Binder replacements against a Marinimicrobia hydrolase domain

The target is a 3-keto-disaccharide hydrolase domain-containing protein from a Marinimicrobia bacterium.

Target sequence: MKHPIKALFLTSCLFSQVIDTTLDLSLLAAGEKWAVYNRAVTVLKDGQNRGVYLDEKPNQGVAWLPSFEIGDGVIEVDLKGRNEPGRSFVGIAFHGINVENYEVVYLRPFNFRAESEARQSHSIQYVLVPSHEWHRLRTENPGKYEAAIVSPPSSEDWVHLRLDLDGPTVRVFIDNASEPALIVDRIGAEEKGWIGLWVGHNSDGMFANLKVSLK

Starting minibinder: MAKKEKFTITVKGKKYTFDENQFVLEYKTENGEKFTLIIIPYESKDGKKKVKAVIKHPGEDPESIYRILEVIIEVLAKRGYDVEELKKKKDSVI

The two are predicted to dock like this:
């Protein structure tokens, strides 16, 4: 009889304490608690943002937080790329199960305000690594896993990225817009996994103010 | 007599050399996958200058293909070719 009360109390306390978590990126720069794949990480200050810089290397890079998992919930980050075609793929990896298998929502800042509407339509991308990356998705399902940004930010400004993870659905919001810029049915089958800061092939990126809200 | 002229595009320190009349390039990426670019300008039966293109890109280095296509498009446009479909292919790699 008394053990059920203690178990319930402990469960309630742990659950109620994980409502909205701001993750400390200074630990990432110090090489603590994060597992960094294929990137070097340094501390940066850029205006009012204190964050991290992931350097440019061949192949994808991810800074994983392996002691923390998300199923459904909200991931928010400020990120900054460059107006360099093909050299600024920056985003959030999620539902990671190892360093090679995960989902990503990422931005292509060089397309935000591109001259062509076709390029602008390639501003936001969902992928499942490694089986369903951008080239396959664009070829087999054009327009389904990518979108333009309405009233796009400058390619070299800080951008607020918010991911609402809701079972099979991901909704992507840019700069706190009231409407999602992209809605996709996830290709990935994982119900939970790691969160990571992600940069693509030959890309660097800046990240600040990472927040996670569990549901 | 048409001269065989070549020009070179340098991207990230790599040189890509083309025959100006037939823009054909094949190489292996660092991951060992084959990149193929075949762009053939031609005149249709009604005298219009057009372009046929095959681009097989593994998706690993879109910057290089984008920059190469920019130069080729500029060259063909100056020669009076209709490059609109090639512009769409360029936009599709980025």
């Amino acid at each position: 009889m008394k053990h059920p009360i203690k178990a319930l109390f402990l469960t309630s306390c742990l659950f109620s304490q994980v409502i909205d978590t701001t993750l400390d990126l200074s630990l990432l720069a110090a090489g603590e608690k994060w597992a960094v794949y294929n990137r070097a990480v340094t501390v940066l200050k850029d205006g009012q943002n204190r964050g991290v810089y992931l350097d440019e290397k061949p192949n994808q890079g991810v800074a994983w937080l392996p002691s923390f998992e998300i199923g459904d919930g909200v991931i928010e980050v400020d990120l900054k790329g460059r107006n360099e075609p093909g050299r600024s793929f920056v985003g959030i990896a999620f539902h990671g199960i190892n360093v090679e298998n995960y989902e990503v929502v990422y931005l292509r800042p060089f397309n935000f305000r591109a001259e062509s509407e076709a390029r602008q339509s390639h501003s936001i991308q969902y992928v499942l690594v490694p089986s369903h990356e951008w080239h396959r998705l664009r070829t087999e399902n054009p327009g389904k896993y990518e979108a333009a940004i309405v009233s796009p930010p400058s390619s070299e400004d800080w951008v607020h990225l918010r991911l609402d993870l809701d079972g099979p659905t991901v909704r992507v919001f840019i700069d706190n817009a009231s409407e999602p810029a992209l809605i996709v049915d996830r290709i990935g089958a994982e119900e939970k996994g790691w969160i990571g800061l992600w940069v693509g092939h030959n890309s660097d990126g800046m990240f600040a103010n990472l927040k996670v809200s569990l549901k | 007599m048409a001269k065989k002229e070549k020009f070179t595009i340098t991207v990230k320190g790599k040189k890509y050399t083309f025959d100006e009349n037939q823009f054909v390039l094949e190489y292996k990426t660092e991951n060992g996958e084959k990149f193929t670019l075949i762009i053939i300008p031609y005149e249709s039966k009604d005298g219009k200058k057009k372009v046929k293109a095959v681009i097989k890109h593994p998706g690993e280095d879109p910057e290089s293909i984008y920059r190469i296509l920019e130069v080729i498009i500029e060259v063909l446009a100056k020669r009076g070719y209709d490059v609109e479909e090639l512009k769409k292919k360029k936009d599709s790699v980025i």

All structures and binding effects here are computed predictions; none has been measured.

1. Q: Binder Pro62 rests on target Phe89 and Trp134, Tyr66 meets target Pro85 and Arg119, and terminal Ile94 nestles against target Pro85, Gly86, Phe110 and Arg119. How does predicted affinity change with Pro62 to Arg, Tyr66 to Trp and Ile94 to Ala? A: It falls sharply, and no reliable placement emerges. Shrinking residue 94 may remove a hydrophobic anchor, but any of the three could contribute. The start remains the working design.

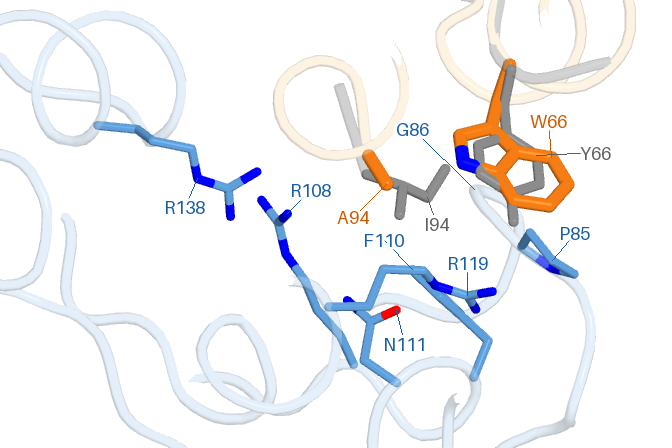
Ile94 to Ala and Tyr66 to Trp, overlaid on the earlier pose near target Pro85, Phe110 and Arg119, with old side chains gray, new ones orange and target residues blue. Only one of the repeated predictions is pictured each time, with dashes for its possible hydrogen bonds; the text goes by what most predictions agree on, which may be fewer bonds.

2. Q: Binder Arg67 grazes target Glu84. Is the Arg67 to Ile mutant predicted to bind more strongly? A: No, it appears to bind more weakly. Isoleucine makes no lasting contact, suggesting that arginine's reach and charge help even at the interface's edge.

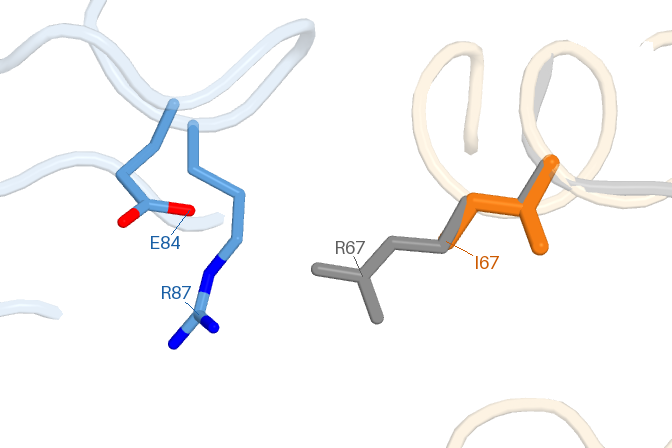
Arg67 to Ile beside target Glu84 and Arg87.

3. Q: Binder Asp61 brushes target His201 and Asn202, Glu63 forms a salt bridge with target Arg87, and the Ser92 backbone hydrogen-bonds to target Arg138. Tell me whether Asp61 to Glu, Glu63 to Met and Ser92 to Thr leave predicted binding better or worse. A: Much worse, with no dependable binding arrangement. Methionine cannot form a salt bridge, a plausible cause that these combined replacements cannot establish.

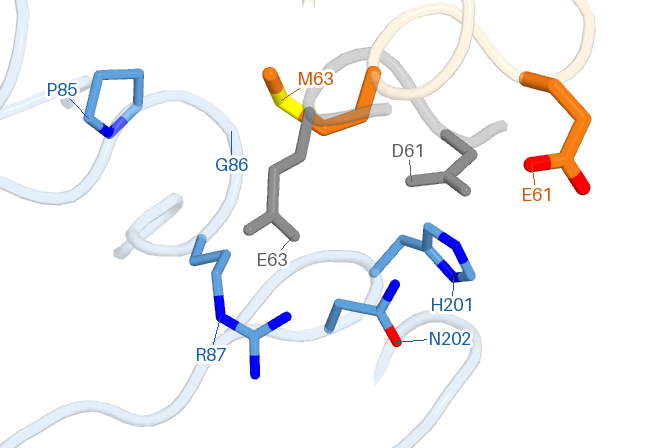
Glu63 to Met and Asp61 to Glu near target Arg87, His201 and Asn202.

4. Q: Binder Glu63 lies against target Gly86 and Arg87, while Tyr66 covers target Pro85 and hydrogen-bonds to target Arg119. If we swap in Glu63 to Met and Tyr66 to Glu, does the modelled hold change? A: Yes, it weakens greatly, and the placement becomes uncertain. Losing both a charge pair and a ring against proline may be responsible.

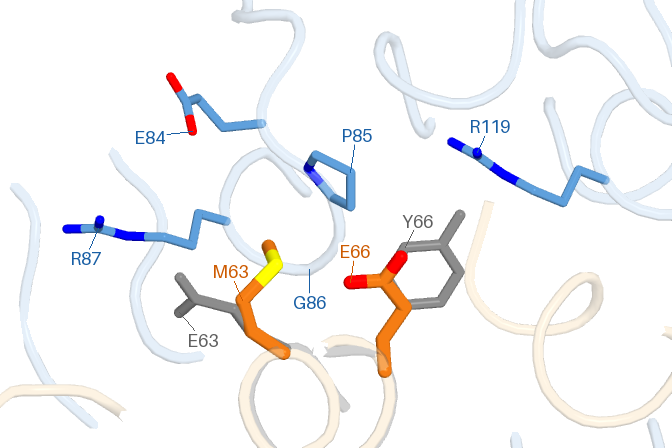
Glu63 to Met and Tyr66 to Glu, overlaid on the earlier pose near target Pro85, Arg87 and Arg119.

5. Q: Binder Glu30 has no stable partner, whereas Glu63 pairs with target Arg87. What happens to predicted binding with Glu30 to Thr and Glu63 to Trp? A: It probably deteriorates, again without a trustworthy placement. Every mutant lacking the acid at 63 has fared poorly, which implicates the salt bridge without isolating it.

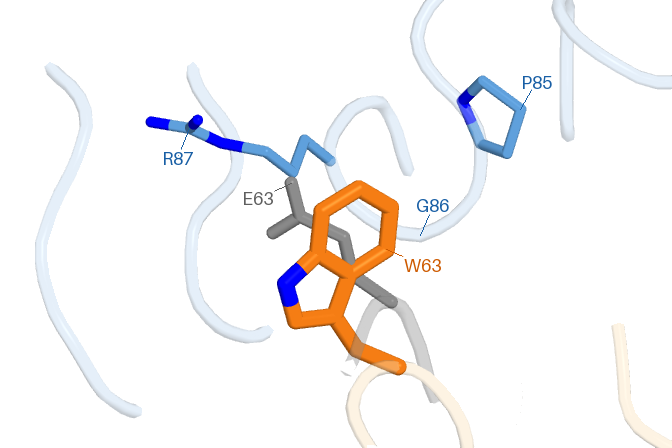
Glu63 to Trp near target Pro85, Gly86 and Arg87.

6. Q: The binder's His57 backbone hydrogen-bonds to target His135, Pro62 contacts target Phe89 and Trp134, and Ile94 sits against target Pro85, Gly86, Phe110 and Arg119. Is a mutant with His57 to Asn, Pro62 to Ile and Ile94 to Leu predicted to be better, worse or the same? A: Better, and it becomes the working design. Asn57 loses contact, Ile62 keeps both aromatic partners, and Leu94 keeps all its neighbours but Gly86. Binder Tyr66 and Asp91 lose hydrogen bonds, while Asn31 and the Val93 backbone gain bonds to target Asn59 and Arg108, respectively. A better hydrophobic fit may explain the gain, though credit cannot be divided.

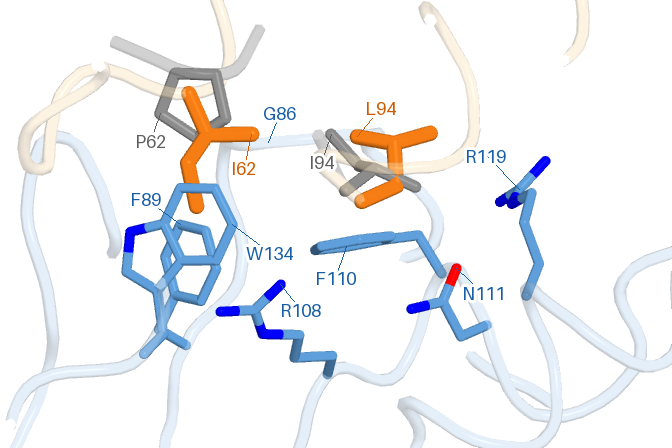
Ile94 to Leu and Pro62 to Ile among target Phe89, Phe110, Arg119 and Trp134.

7. Q: Binder Glu60 presses against the similarly charged target Glu133, and Glu63 pairs with target Arg87. Describe the change in predicted affinity from Glu60 to Asp and Glu63 to Asp. A: Predicted affinity rises, and both are carried forward. Asp60 hydrogen-bonds to target Gln60, though it stays near target Glu133. Asp63 keeps the salt bridge and adds a hydrogen bond to target Asn202, while binder Arg67 now bonds to the target's Pro85 backbone. Shorter acids seem to suit this polar network.

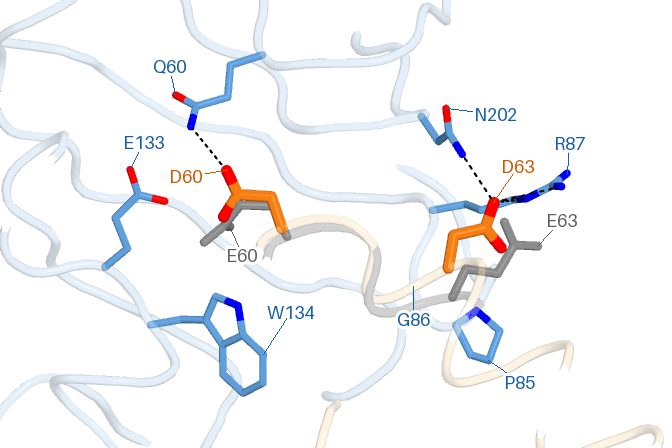
Glu63 to Asp and Glu60 to Asp near target Gln60, Arg87, Glu133 and Asn202.

8. Q: Binder Pro58 leans on target His135, and Asp63 links target Arg87 and Asn202. Are Pro58 to Ile and Asp63 to Glu predicted to strengthen binding? A: No, it appears weaker. Ile58 adds contact with target Trp134 and Glu63 retains the salt bridge, but hydrogen bonds to target Asn202, Gln60, His201 and Pro85 disappear. The longer acid or the loss of proline's rigidity may disturb the network.

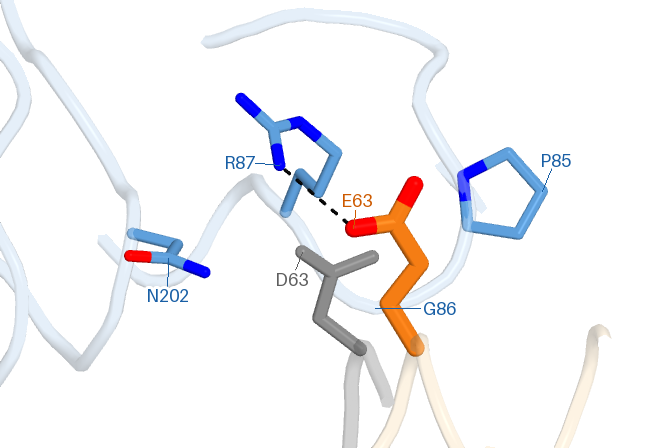
Asp63 to Glu near target Arg87 and Asn202.

9. Q: Binder Glu30 touches target Pro58, Asp60 bonds to target Gln60, and Ile62 lies on target Phe89 and Trp134. Do Glu30 to Gln, Asp60 to Gly and Ile62 to Arg leave predicted binding better or worse? A: Neither; it looks about equal, so the working design stays. Gln30 keeps its contact, and Gly60 sheds both a hydrogen bond and an unfavourable charge. Arg62 still covers the rings and bonds to target Tyr106, but approaches positive target Arg108. Gains and losses may cancel.

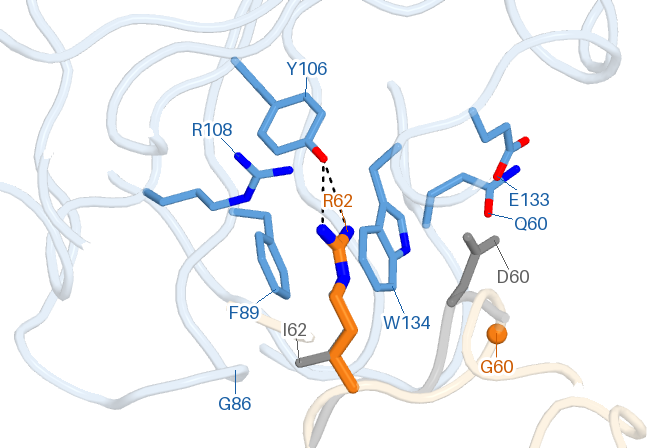
Ile62 to Arg and Asp60 to Gly near target Phe89, Tyr106, Arg108, Glu133 and Trp134.

10. Q: Binder Asn31 hydrogen-bonds to target Asn59, Pro58 touches target His135, and Arg67 bonds to the target's Pro85 backbone near target Arg87. With Asn31 to Lys, Pro58 to Phe and Arg67 to Asp, does the modelled hold differ? A: Yes, it is far weaker. Asp67 gains a salt bridge to target Arg87 and Phe58 reaches target Trp134, but the hydrogen bonds from 31 and 67 vanish, as does the one from binder Gly59 to target Trp134. The bulky ring may displace its loop.

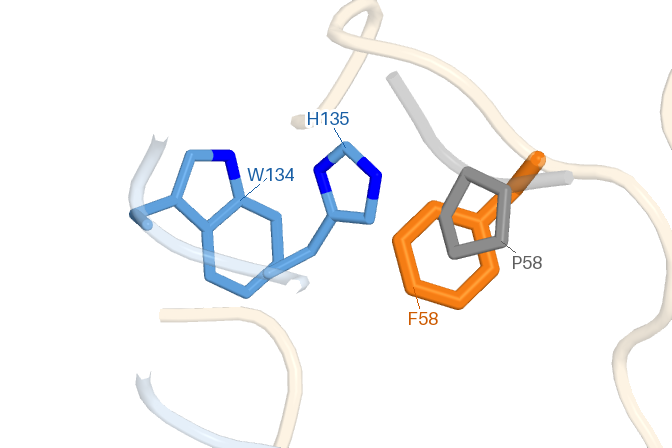
Pro58 to Phe beside target Trp134 and His135.

11. Q: The binder's Gly59 and Arg67 hydrogen-bond to target Trp134 and Pro85, respectively, and Ile62 contacts target Phe89 and Trp134. What happens to predicted binding with Gly59 to Pro, Ile62 to Val and Arg67 to Phe? A: It probably deteriorates severely. Val62 keeps both partners, but Pro59 only skims target Trp134 and Phe67 loses contact. Proline restricts the backbone and phenylalanine's ring cannot replace arginine's hydrogen bond, so both are suspects.

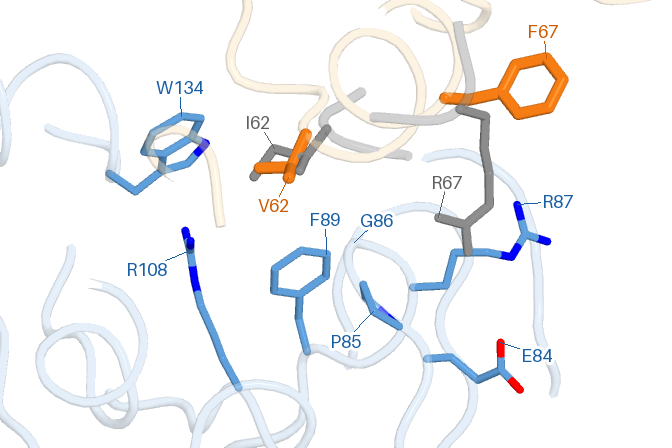
Ile62 to Val and Arg67 to Phe near target Pro85, Phe89 and Trp134.

12. Q: Binder Glu30 touches target Pro58, and the Ser92 backbone bonds to target Arg138. Is the mutant with Glu30 to Asp and Ser92 to Lys predicted to be better, worse or the same? A: Worse. Asp30 hardly reaches its partner, and binder Asp60 loses its bond to target Gln60. Lys92 preserves the backbone bond, so these small contact changes leave the cause unclear.

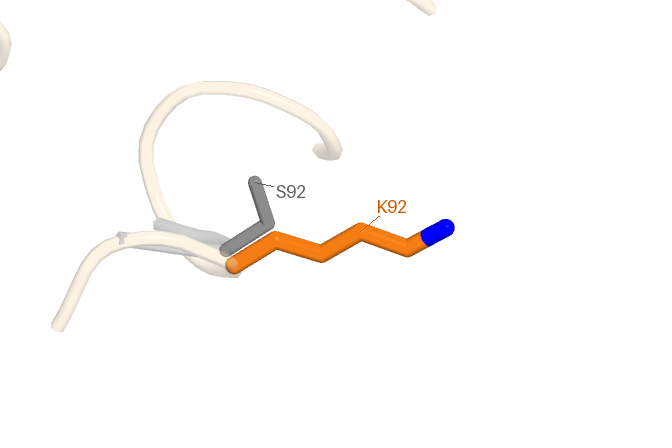
Ser92 to Lys, with no target residue near enough to draw.

13. Q: Binder Val93 rests on target Trp134, with its backbone bonded to target Arg108. Describe the predicted effect of Val93 to Glu. A: Predicted affinity falls steeply. Glu93 has only glancing contacts, and backbone bonds from binder positions 93 and 59 are lost. Despite nearby target arginines, this spot apparently needs a nonpolar group against the tryptophan.

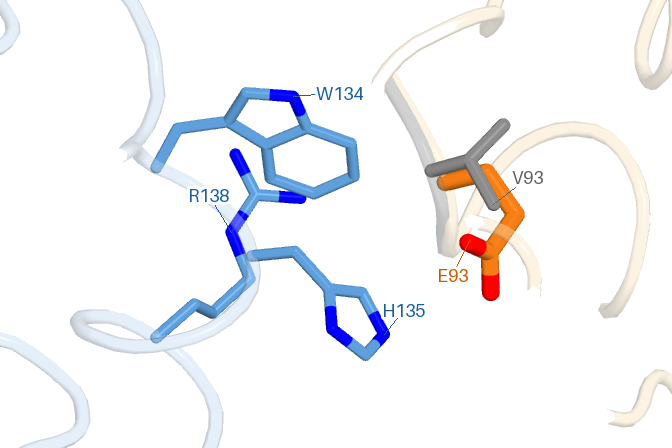
Val93 to Glu near target Trp134, His135 and Arg138.

14. Q: Binder Asp61 bonds to target His201, Tyr66 covers target Pro85, and Leu94 contacts target Pro85, Phe110 and Arg119. Are Asp61 to Gln, Tyr66 to Leu and Leu94 to Asp predicted to strengthen binding? A: No, it appears weaker, and the binder sits differently. Gln61 loses contact, Leu66 moves to target Arg119, and Asp94 trades its packing for a salt bridge with target Arg138. That charge pair seemingly cannot offset the losses.

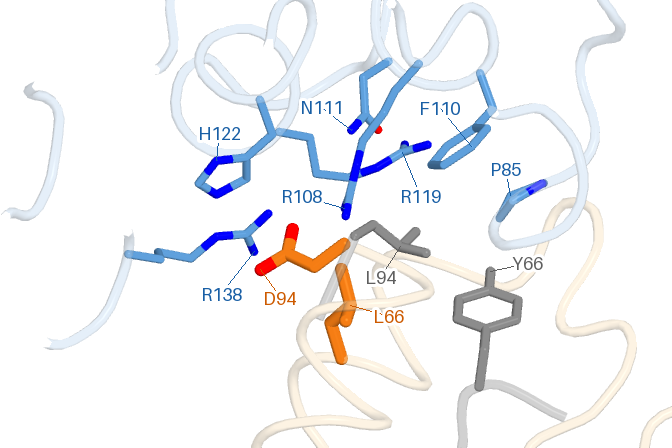
Leu94 to Asp and Tyr66 to Leu near target Pro85, Phe110, Arg119 and Arg138.

15. Q: Binder Asp60 hydrogen-bonds to target Gln60 but lies near negative target Glu133. Tell me whether Asp60 to Gln leaves predicted binding better or worse. A: Better, and this becomes the working design. The new glutamine lies against target Glu133 and hydrogen-bonds to it. A neutral amide probably turns repulsion into attraction, whereas the earlier glycine could only remove the charge.

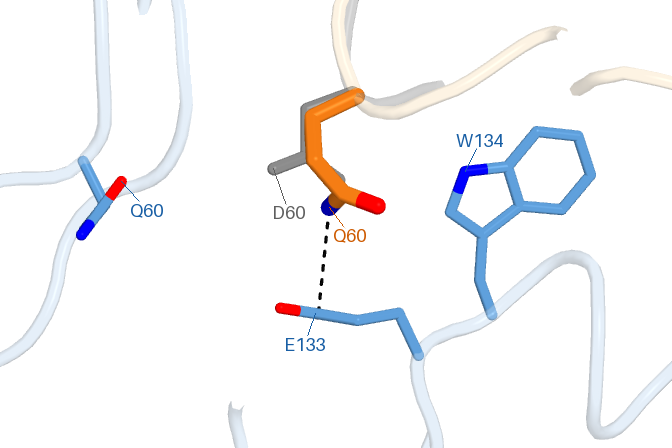
Asp60 to Gln near target Gln60, Glu133 and Trp134.

16. Q: Binder Arg67 bonds to the target's Pro85 backbone, and Val93 engages target Arg108 and Trp134. If we swap in Arg67 to Met and Val93 to Leu, does the modelled hold change? A: Yes, it loosens. Met67 has no steady partner, and Leu93 keeps only faint contacts. Being nonpolar may not suffice at 93, although losing the arginine could itself explain the decline.

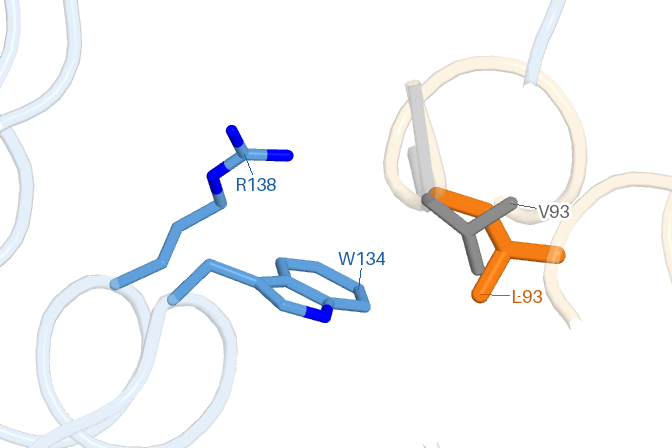
Val93 to Leu near target Trp134 and Arg138.

17. Q: Binder Ile62 contacts target Phe89 and Trp134, and Leu94 lies against target Pro85, Phe110 and Arg119. What happens to predicted binding with Ile62 to Met and Leu94 to Glu? A: It probably deteriorates badly, leaving no credible placement. Since 62 has accommodated a long arginine, charge at the hydrophobic anchor is the likelier cause.

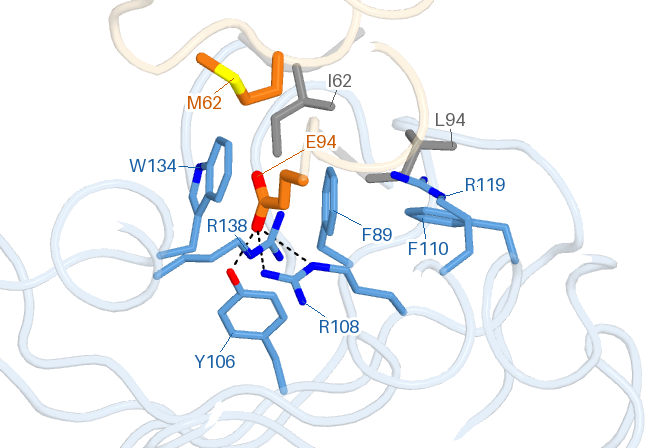
Leu94 to Glu and Ile62 to Met near target Phe89, Phe110, Arg119 and Trp134.

18. Q: Binder Asn31 touches target His201, and Ile62 rests on target Phe89 and Trp134. Is the mutant with Asn31 to Phe and Ile62 to Val predicted to be better, worse or the same? A: About the same, so neither is kept. Phe31 touches target Asn59 and His201, and Val62 retains both rings. This apparent tolerance suggests that valine was not the main problem in mutant 11.

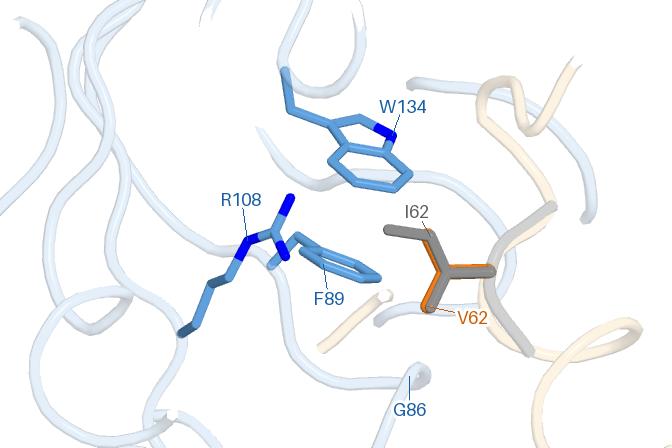
Ile62 to Val near target Phe89 and Trp134.

The best design is mutant 15, carrying Asn57, Gln60, Ile62, Asp63 and Leu94. It is predicted to bind far better than the start, with a confidently modelled interface.

Final sequence: MAKKEKFTITVKGKKYTFDENQFVLEYKTENGEKFTLIIIPYESKDGKKKVKAVIKNPGQDIDSIYRILEVIIEVLAKRGYDVEELKKKKDSVL

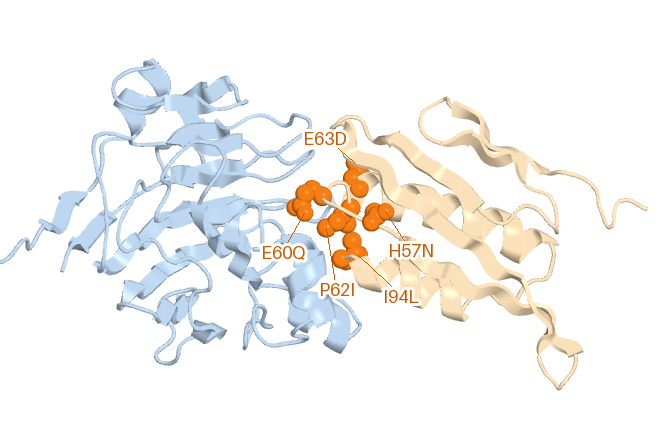
The final complex, with the target pale blue, the binder pale orange and side chains that differ from the start as orange spheres.

The predictions favor two hydrophobic anchors. Binder position 62 covers target Phe89 and Trp134, with isoleucine or apparently valine. At the binder's tail, compact Val93 meets target Trp134 and Leu94 meets target Pro85, Phe110 and Arg119, while the backbone bonds to target Arg108 and Arg138. Binder Tyr66 adds a ring against target Pro85.

Around these, the predictions favor a short acid at binder 63 for target Arg87 and Asn202, a neutral amide at 60 for target Glu133, aspartate at 61 for target His201, and arginine at 67 for the target's Pro85 backbone. Binder Pro58 and Gly59 seem best retained beside target Trp134. The predictions disfavor acids at 93 or 94, nonpolar side chains at 63 or 67, and negative charge facing target Glu133, though many of these preferences rest on combined replacements.